Nanobody designs against a Bacillus DUF5082 domain-containing protein

Target sequence: MIGSILGETLALDIMKVDLSMKKEFLAELKACRAELKADKTEFSDSKKMITEPELTSHTWQGSLAESFERIRKNMKASFHDIEGKQISDVLEKIDERIKALNGEIHSLGQEIRSLERKIEREKKEARNKE

Starting nanobody, numbered sequentially along the chain: EVQLVESGGGLVQPGGSLRLSCVGSGRNLDNHTVGWYRQAPGQEPEFLARIFWLDRTFYADSVKGRFTISRDLAKSTVYLQMDYLKPEDTAVYYCNAFSSSSGSLAWGQGTQVTVSS

Structure prediction before any mutation:
Amino acid sequence: MIGSILGETLALDIMKVDLSMKKEFLAELKACRAELKADKTEFSDSKKMITEPELTSHTWQGSLAESFERIRKNMKASFHDIEGKQISDVLEKIDERIKALNGEIHSLGQEIRSLERKIEREKKEARNKE
Amino acid sequence: EVQLVESGGGLVQPGGSLRLSCVGSGRNLDNHTVGWYRQAPGQEPEFLARIFWLDRTFYADSVKGRFTISRDLAKSTVYLQMDYLKPEDTAVYYCNAFSSSSGSLAWGQGTQVTVSS
């Protein structure tokens, strides 16, 4: 069975691996955020392709021009709903998670340092009692 | 705070398989880091495997490829699947659980695994 100092040493090892994993996940979240921001720009550019160029009355005849513009208005509304809400909602959730993860990394780092100091004190006390 | 119960140990022939279970009482283990260790008489405890949040796993080189750690969220249980068992695997197997929120590390009582013909 494991003694107190050995148990604290194992806990410290676990905490250090957990800290490393949180830092790695933070980097992955930041990369995901960058990719999603780039996708948002590409989606916006695709919206321009659908909505441009504008038709003019001397370029198109009557009912054909009216039908084409109605189709473009419907597509424009659909793109507005998708771009404006879904992507922004996901980006906000990612930013919230990044903020929380930074706090967890800071707190865990402090706990690791505190436990390291506790273990060192206990080792000194054990040596002094000899 | 969390109490752990290991089960699934026993006697098995060389080359056989066993699956150990680690169940947390009173609390689920989803927010804990859970590890498996073993100790033969007169030897220091040996790390075998650990599973972290998001199911990331780590293995000791001595068991990599033979042992698999996994988690069943619905049952709050962590498993150690042990394949191709050897007489050298004979030991008492312990699970532990670590909570970063409380900084505590809990151990189970252990389960005996004996690999012998």
């Amino acid at each position: 069975m494991i003694g107190s100092i050995l148990g604290e040493t194992l806990a410290l090892d676990i905490m250090k691996v957990d800290l490393s994993m949180k830092k790695e996940f933070l980097a992955e979240l930041k990369a995901c955020r960058a990719e999603l921001k780039a996708d948002k720009t590409e989606f916006s550019d695709s919206k321009k392709m659908i909505t441009e160029p504008e038709l003019t009355s001397h370029t198109w005849q009557g009912s054909l021009a009216e039908s084409f513009e109605r189709i473009r208005k419907n597509m424009k509304a659909s793109f507005h709903d998708i771009e404006g809400k879904q992507i922004s909602d996901v980006l906000e959730k990612i930013d919230e998670r990044i903020k929380a993860l930074n706090g967890e990394i800071h707190s865990l780092g402090q706990e690791i340092r505190s436990l390291e100091r506790k273990i060192e004190r206990e080792k000194k006390e054990a040596r002094n009692k000899e | 705070e969390v109490q752990l119960v290991e089960s699934g140990g026993g006697l098995v022939q060389p080359g056989g398989s066993l699956r150990l279970s680690c169940v947390g009482s009173g609390r689920n283990l989803d927010n804990h880091t859970v590890g498996w260790y073993r100790q033969a008489p007169g030897q220091e405890p040996e790390f075998l495997a650990r599973i972290f949040w998001l199911d990331r796993t780590f293995y000791a080189d001595s068991v990599k490829g033979r042992f698999t750690i996994s988690r069943d969220l619905a049952k709050s249980t962590v498993y150690l699947q042990m394949d191709y068992l050897k007489p050298e695997d004979t030991a008492v197997y312990y699970c532990n659980a670590f909570s970063s929120s409380s900084g505590s590390l809990a151990w189970g009582q252990g389960t005996q695994v004996t690999v012998s013909s």

All structures and shifts in binding described here were computed, and none was checked by experiment.

1. In the S104T variant, predicted binding was about as strong as in the reference, the starting nanobody. Ser104, in CDR3, had no steady contact with the target, so an added methyl group probably had little to affect. The variant's pose was uncertain, and the reference stayed.

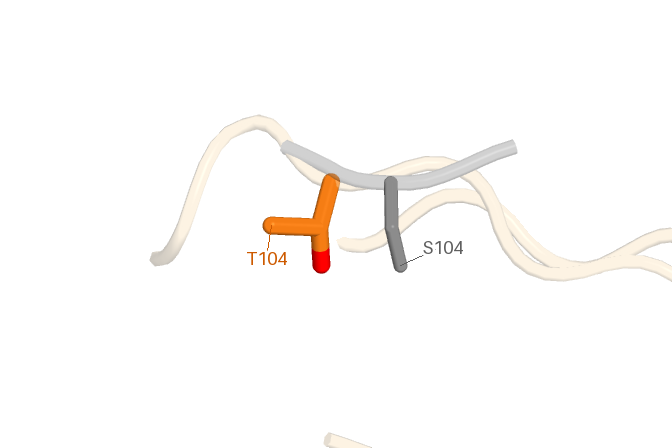
S104T, with no target residue near enough to draw; close-ups show old side chains in gray, new ones in orange and target residues in blue. Only one of the repeated predictions is pictured each time, with dashes for its possible hydrogen bonds; only those that persist from model to model count as bonds in the text.

2. The variant with F52V, N96G and L105D was modelled as a weaker binder and was dropped. Phe52 in CDR2 had packed against target Val17, Asp18 and Met21. In CDR3, Asn96 had grazed target Ile14, and Leu105 had rested on target Leu10 and Ala11. No reliable pose emerged, but a lost ring or a new charge beside nonpolar residues could each have been costly.

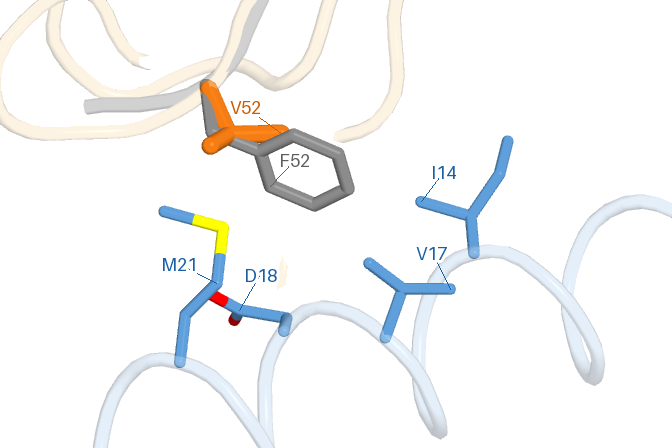
F52V overlaid on the reference pose, with target Ile14, Val17, Asp18 and Met21.

3. R56L weakened predicted affinity and was not kept. Arg56 in CDR2 had lain against target Met21 and formed a salt bridge with target Glu24. Leucine can pack but cannot pair with a carboxylate, a possible cause, although the variant could not be placed with confidence.

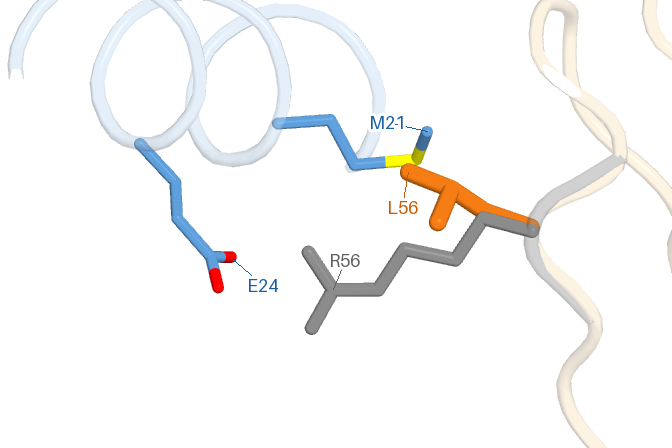
R56L on the reference pose, beside target Met21 and Glu24.

4. Taken together, L54G, S99D and S100R appeared to disfavor binding in the model and were set aside. Leu54 in CDR2 had packed on target Phe25, a contact glycine has no side chain to supply. In CDR3, Ser99 had no consistent partner, and Ser100 only brushed target Asp18 and Glu111. The new pose was unresolved, and no single change could be blamed.

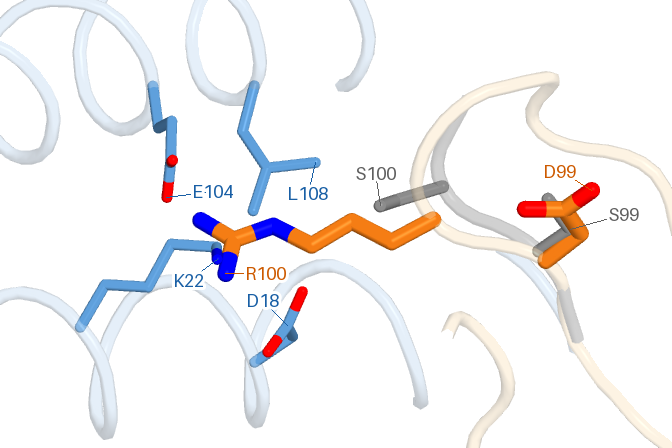
S100R and S99D on the reference pose, with target Asp18, Lys22, Glu104 and Leu108.

5. The predicted outcome of L54F was a loss of binding, so Leu54 stayed. Phenylalanine kept a hydrophobic side chain at the position facing target Phe25, yet gave no dependable pose. The site may suit leucine's branched shape better than a larger, flat ring.

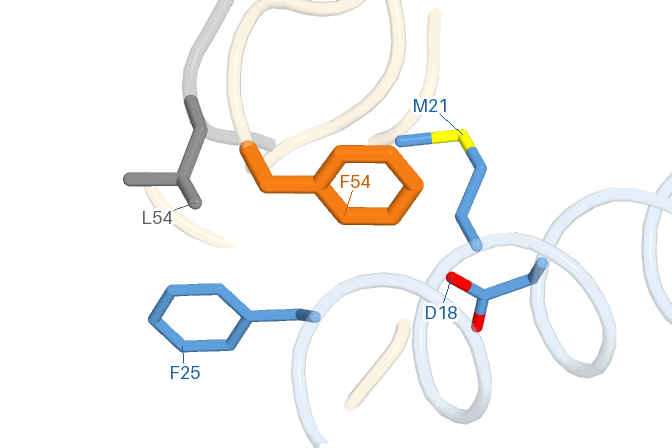
L54F overlaid on the reference pose, near target Asp18, Met21 and Phe25.

6. In the F52E variant, binding was computed to be weaker than in the reference, which was retained. The ring of Phe52 had covered target Val17, Asp18 and Met21. Although the new pose was uncertain, glutamate would put a negative charge by two hydrophobic residues and an acid, plausibly a poor match for all three.

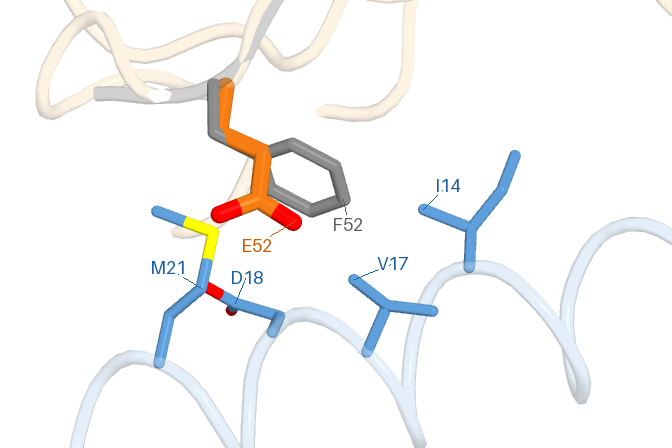
F52E on the reference pose, facing target Ile14, Val17, Asp18 and Met21.

7. The design carrying W53Y, R56N and S100T was predicted to bind less well and was discarded. Trp53 in CDR2 had hydrogen-bonded to target Asp18 while packing on target Met21, Lys22 and Phe25. Tyrosine offers a smaller ring with its donor placed differently, and asparagine lacks the charge Arg56 had presented to target Glu24. Either might have mattered more than replacing the lightly engaged Ser100, but no firm pose was available to tell.

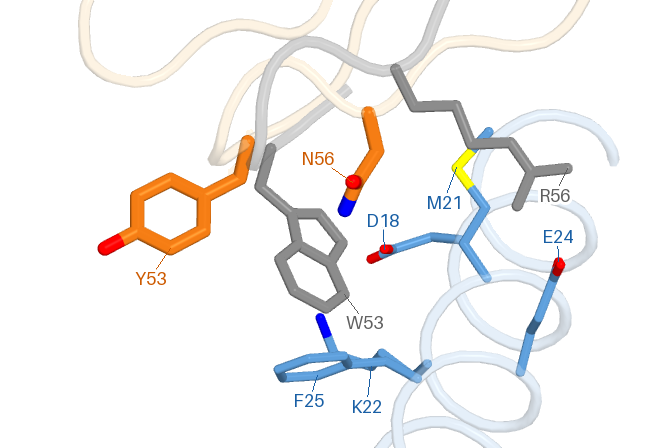
W53Y and R56N with target Asp18, Met21, Lys22, Glu24 and Phe25.

8. Combining W53F, R56H and L105V lowered expected affinity, and none was kept. Phenylalanine cannot donate Trp53's hydrogen bond to target Asp18, histidine is shorter than arginine and mostly neutral, and valine has less reach toward target Leu10 and Ala11. With the pose in doubt, these remained possible causes only.

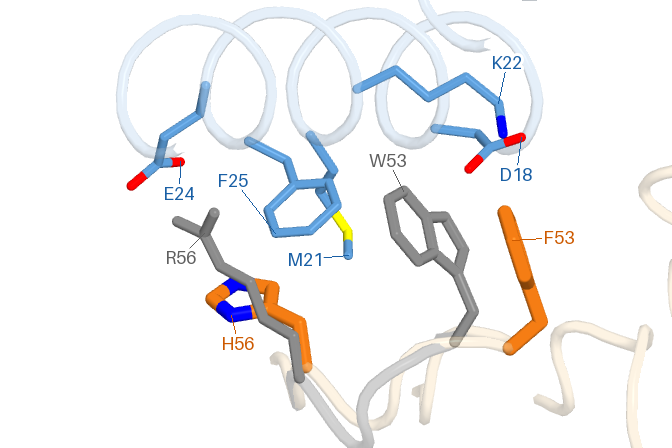
W53F and R56H on the reference pose, with target Asp18, Met21, Lys22, Glu24 and Phe25.

9. As a set, T33I, F58Q and S100R appeared to favor binding greatly in the model, and this design became the reference. In CDR1, Thr33 had packed only on target Ile14, whereas Ile33 also reached target Asp18. In CDR2, Gln58 kept Phe58's contact with target Val17 but lost target Met21. Arg100 sat near target Lys22, a like charge. The binder's Arg56 gave up its salt bridge to target Glu24 and gained packing on target Phe25. Fuller hydrophobic cover at position 33 may have helped, but the three changes were never separated, and these mixed contacts did not explain so large a gain.

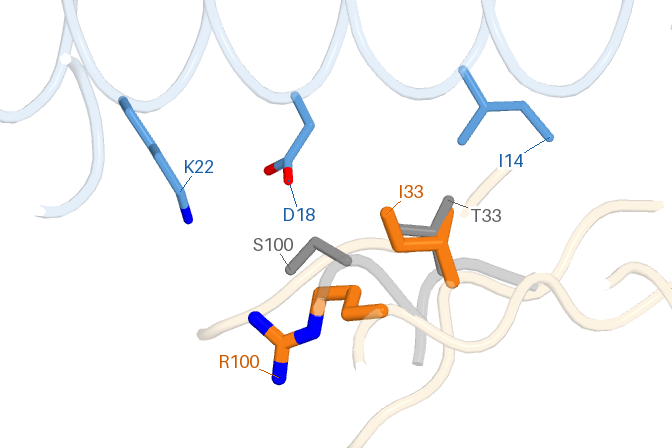
T33I and S100R with target Ile14, Asp18 and Lys22.

10. The predicted outcome of G103V was a gain in binding, and it was carried into the reference. Gly103 in CDR3 had made no lasting contact, while Val103 lightly touched target Ala11 and Leu115. The binder's Arg100 also began to pack on target Leu108. Because valine's own contacts were slight, it may have acted partly by restricting the loop's flexibility.

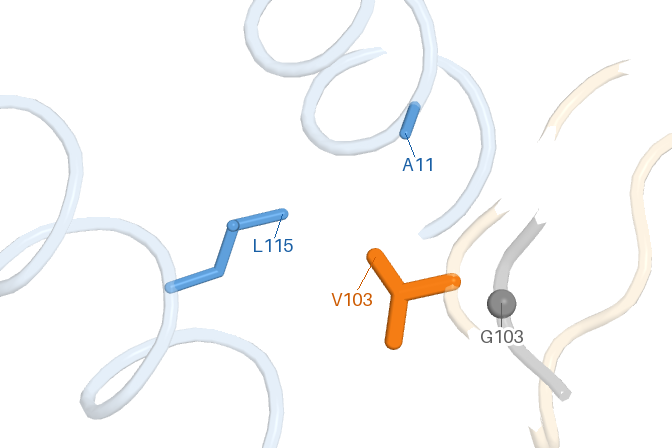
G103V beside target Ala11 and Leu115.

11. In the variant with R50T, W53F and F98Y, modelled binding was far weaker, and the reference stood. In CDR2, Thr50 lost Arg50's packing on target Ile14. Phe53 merely skimmed target Asp18 and Lys22, without tryptophan's hydrogen bond or its packing on target Met21 and Phe25. In CDR3, Tyr98 held target Ile14 and Met15 but lost Phe98's contact with target Ala11. All three positions shed contacts, so the cost may have been shared.

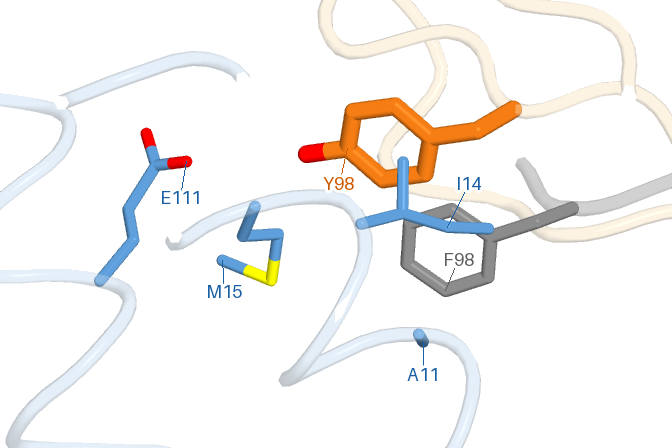
F98Y with target Ala11, Ile14, Met15 and Glu111.

12. Variant I33R was predicted to be a much poorer binder and was dropped. Ile33 had fitted against target Ile14 and Asp18. Arginine might in principle pair with that aspartate, but no credible pose resulted, suggesting that a long, charged side chain was hard to accommodate beside target Ile14.

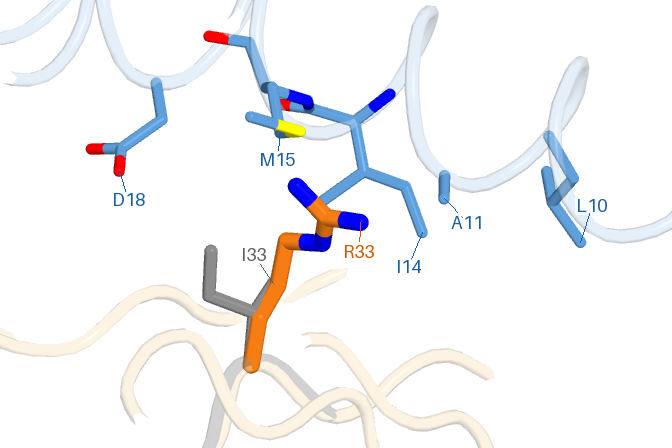
I33R overlaid on the reference pose, among target Leu10, Ala11, Ile14, Met15 and Asp18.

13. Introducing I33M, F52M and L54Y sharply reduced predicted affinity, and all were rejected. The original residues had packed along the target helix from Ile14 to Phe25. Flexible methionines replaced a branched side chain and a ring, and position 54 again became aromatic. The pose was unreliable, but the result hinted that shape mattered as well as hydrophobicity.

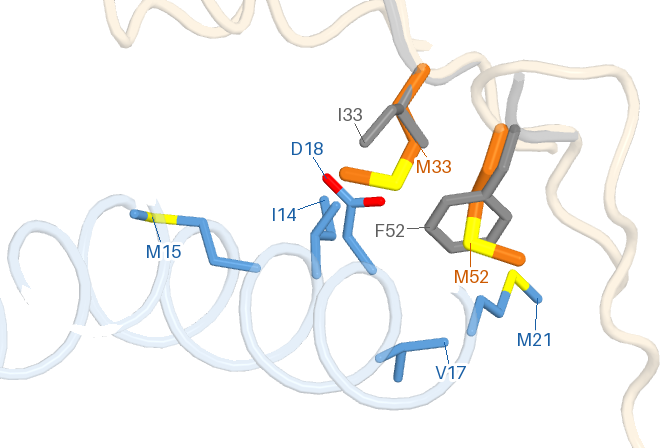
F52M and I33M on the reference pose, with target Ile14, Met15, Val17, Asp18 and Met21.

14. On its own, N96Y appeared to disfavor binding in the prediction, so Asn96 remained. Asparagine had just reached target Leu10 in this reference, whereas tyrosine packed on target Ile14. The binder's Arg50 gained a salt bridge with target Asp13, but its framework Tyr37 lost contact with target Leu10. The bulky ring may have disturbed packing worth more than the new contacts.

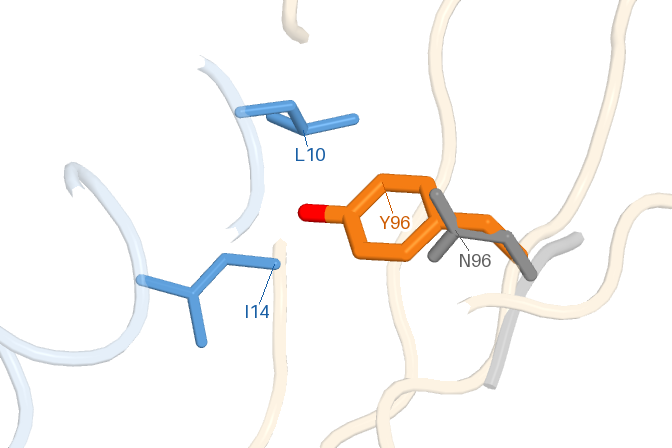
N96Y near target Leu10 and Ile14.

15. The computed outcome of T57Q was no real change in binding, and the reference was left alone. Threonine and glutamine at this CDR2 position both made only glancing contact with target Met21, consistent with a minor role for the side chain.

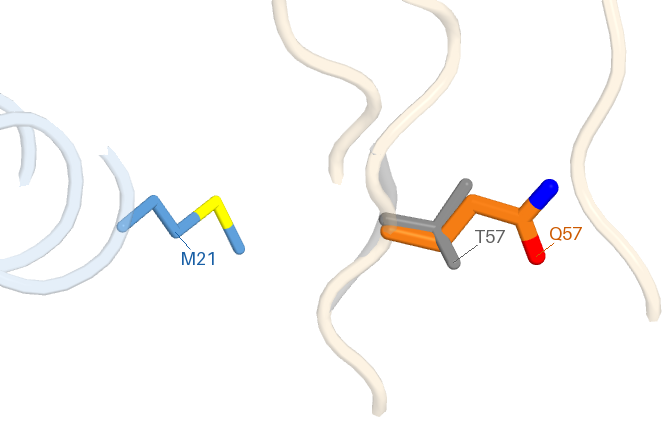
T57Q next to target Met21.

16. In the F98N variant, predicted binding was far weaker than in the reference, and Phe98 was retained. Its ring had packed on target Ala11, Ile14 and Met15. The variant had no trustworthy pose, but small, polar asparagine would probably leave this nonpolar patch poorly covered.

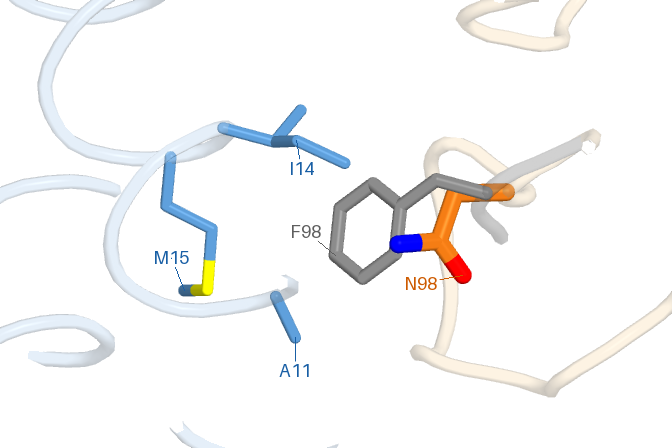
F98N on the reference pose, with target Ala11, Ile14 and Met15.

The best design was the tenth, carrying T33I, F58Q, S100R and G103V. It was predicted to bind far better than the start, with moderate confidence in its interface.

Final sequence: EVQLVESGGGLVQPGGSLRLSCVGSGRNLDNHIVGWYRQAPGQEPEFLARIFWLDRTQYADSVKGRFTISRDLAKSTVYLQMDYLKPEDTAVYYCNAFSRSSVSLAWGQGTQVTVSS

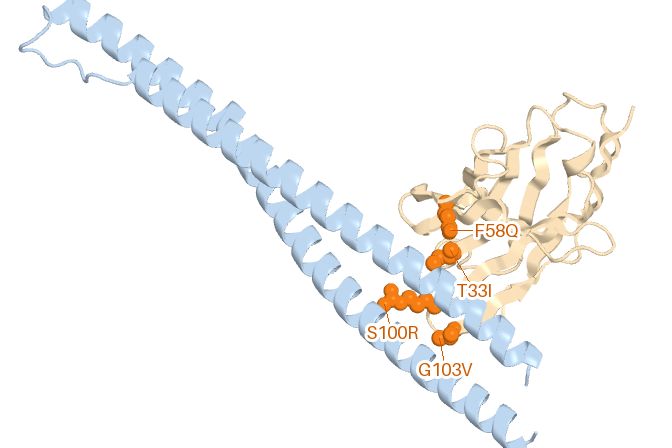
The final complex, with the target in pale blue, the binder in pale orange and side chains differing from the start as orange spheres.

The predictions favored well-fitted hydrophobic cover along the target's helical face from Leu10 to Phe25. On the binder, that meant aromatic Phe98 over target Ala11, Ile14 and Met15, and Phe52 over target Val17, Asp18 and Met21. Branched Ile33 and Leu54 met target Ile14 and Phe25, respectively. Trp53 supplied both a broad ring and a hydrogen bond to target Asp18, though it was never changed alone. The binder's Tyr37, Leu105 and Trp107 covered target Leu10, while Arg50 packed on target Ile14 and Gln58 on target Val17.

Beside this core, the final model paired the binder's Arg56 with target Glu28 and Arg100 with target Glu111, despite the nearby target Lys22. The predictions also favored valine over glycine at binder position 103 and tolerated the changes tried at 57 and, less certainly, 104. They argued against charge at 33 or 52, a small polar residue at 98, leucine in place of Arg56, and aromatic bulk at 54 or 96.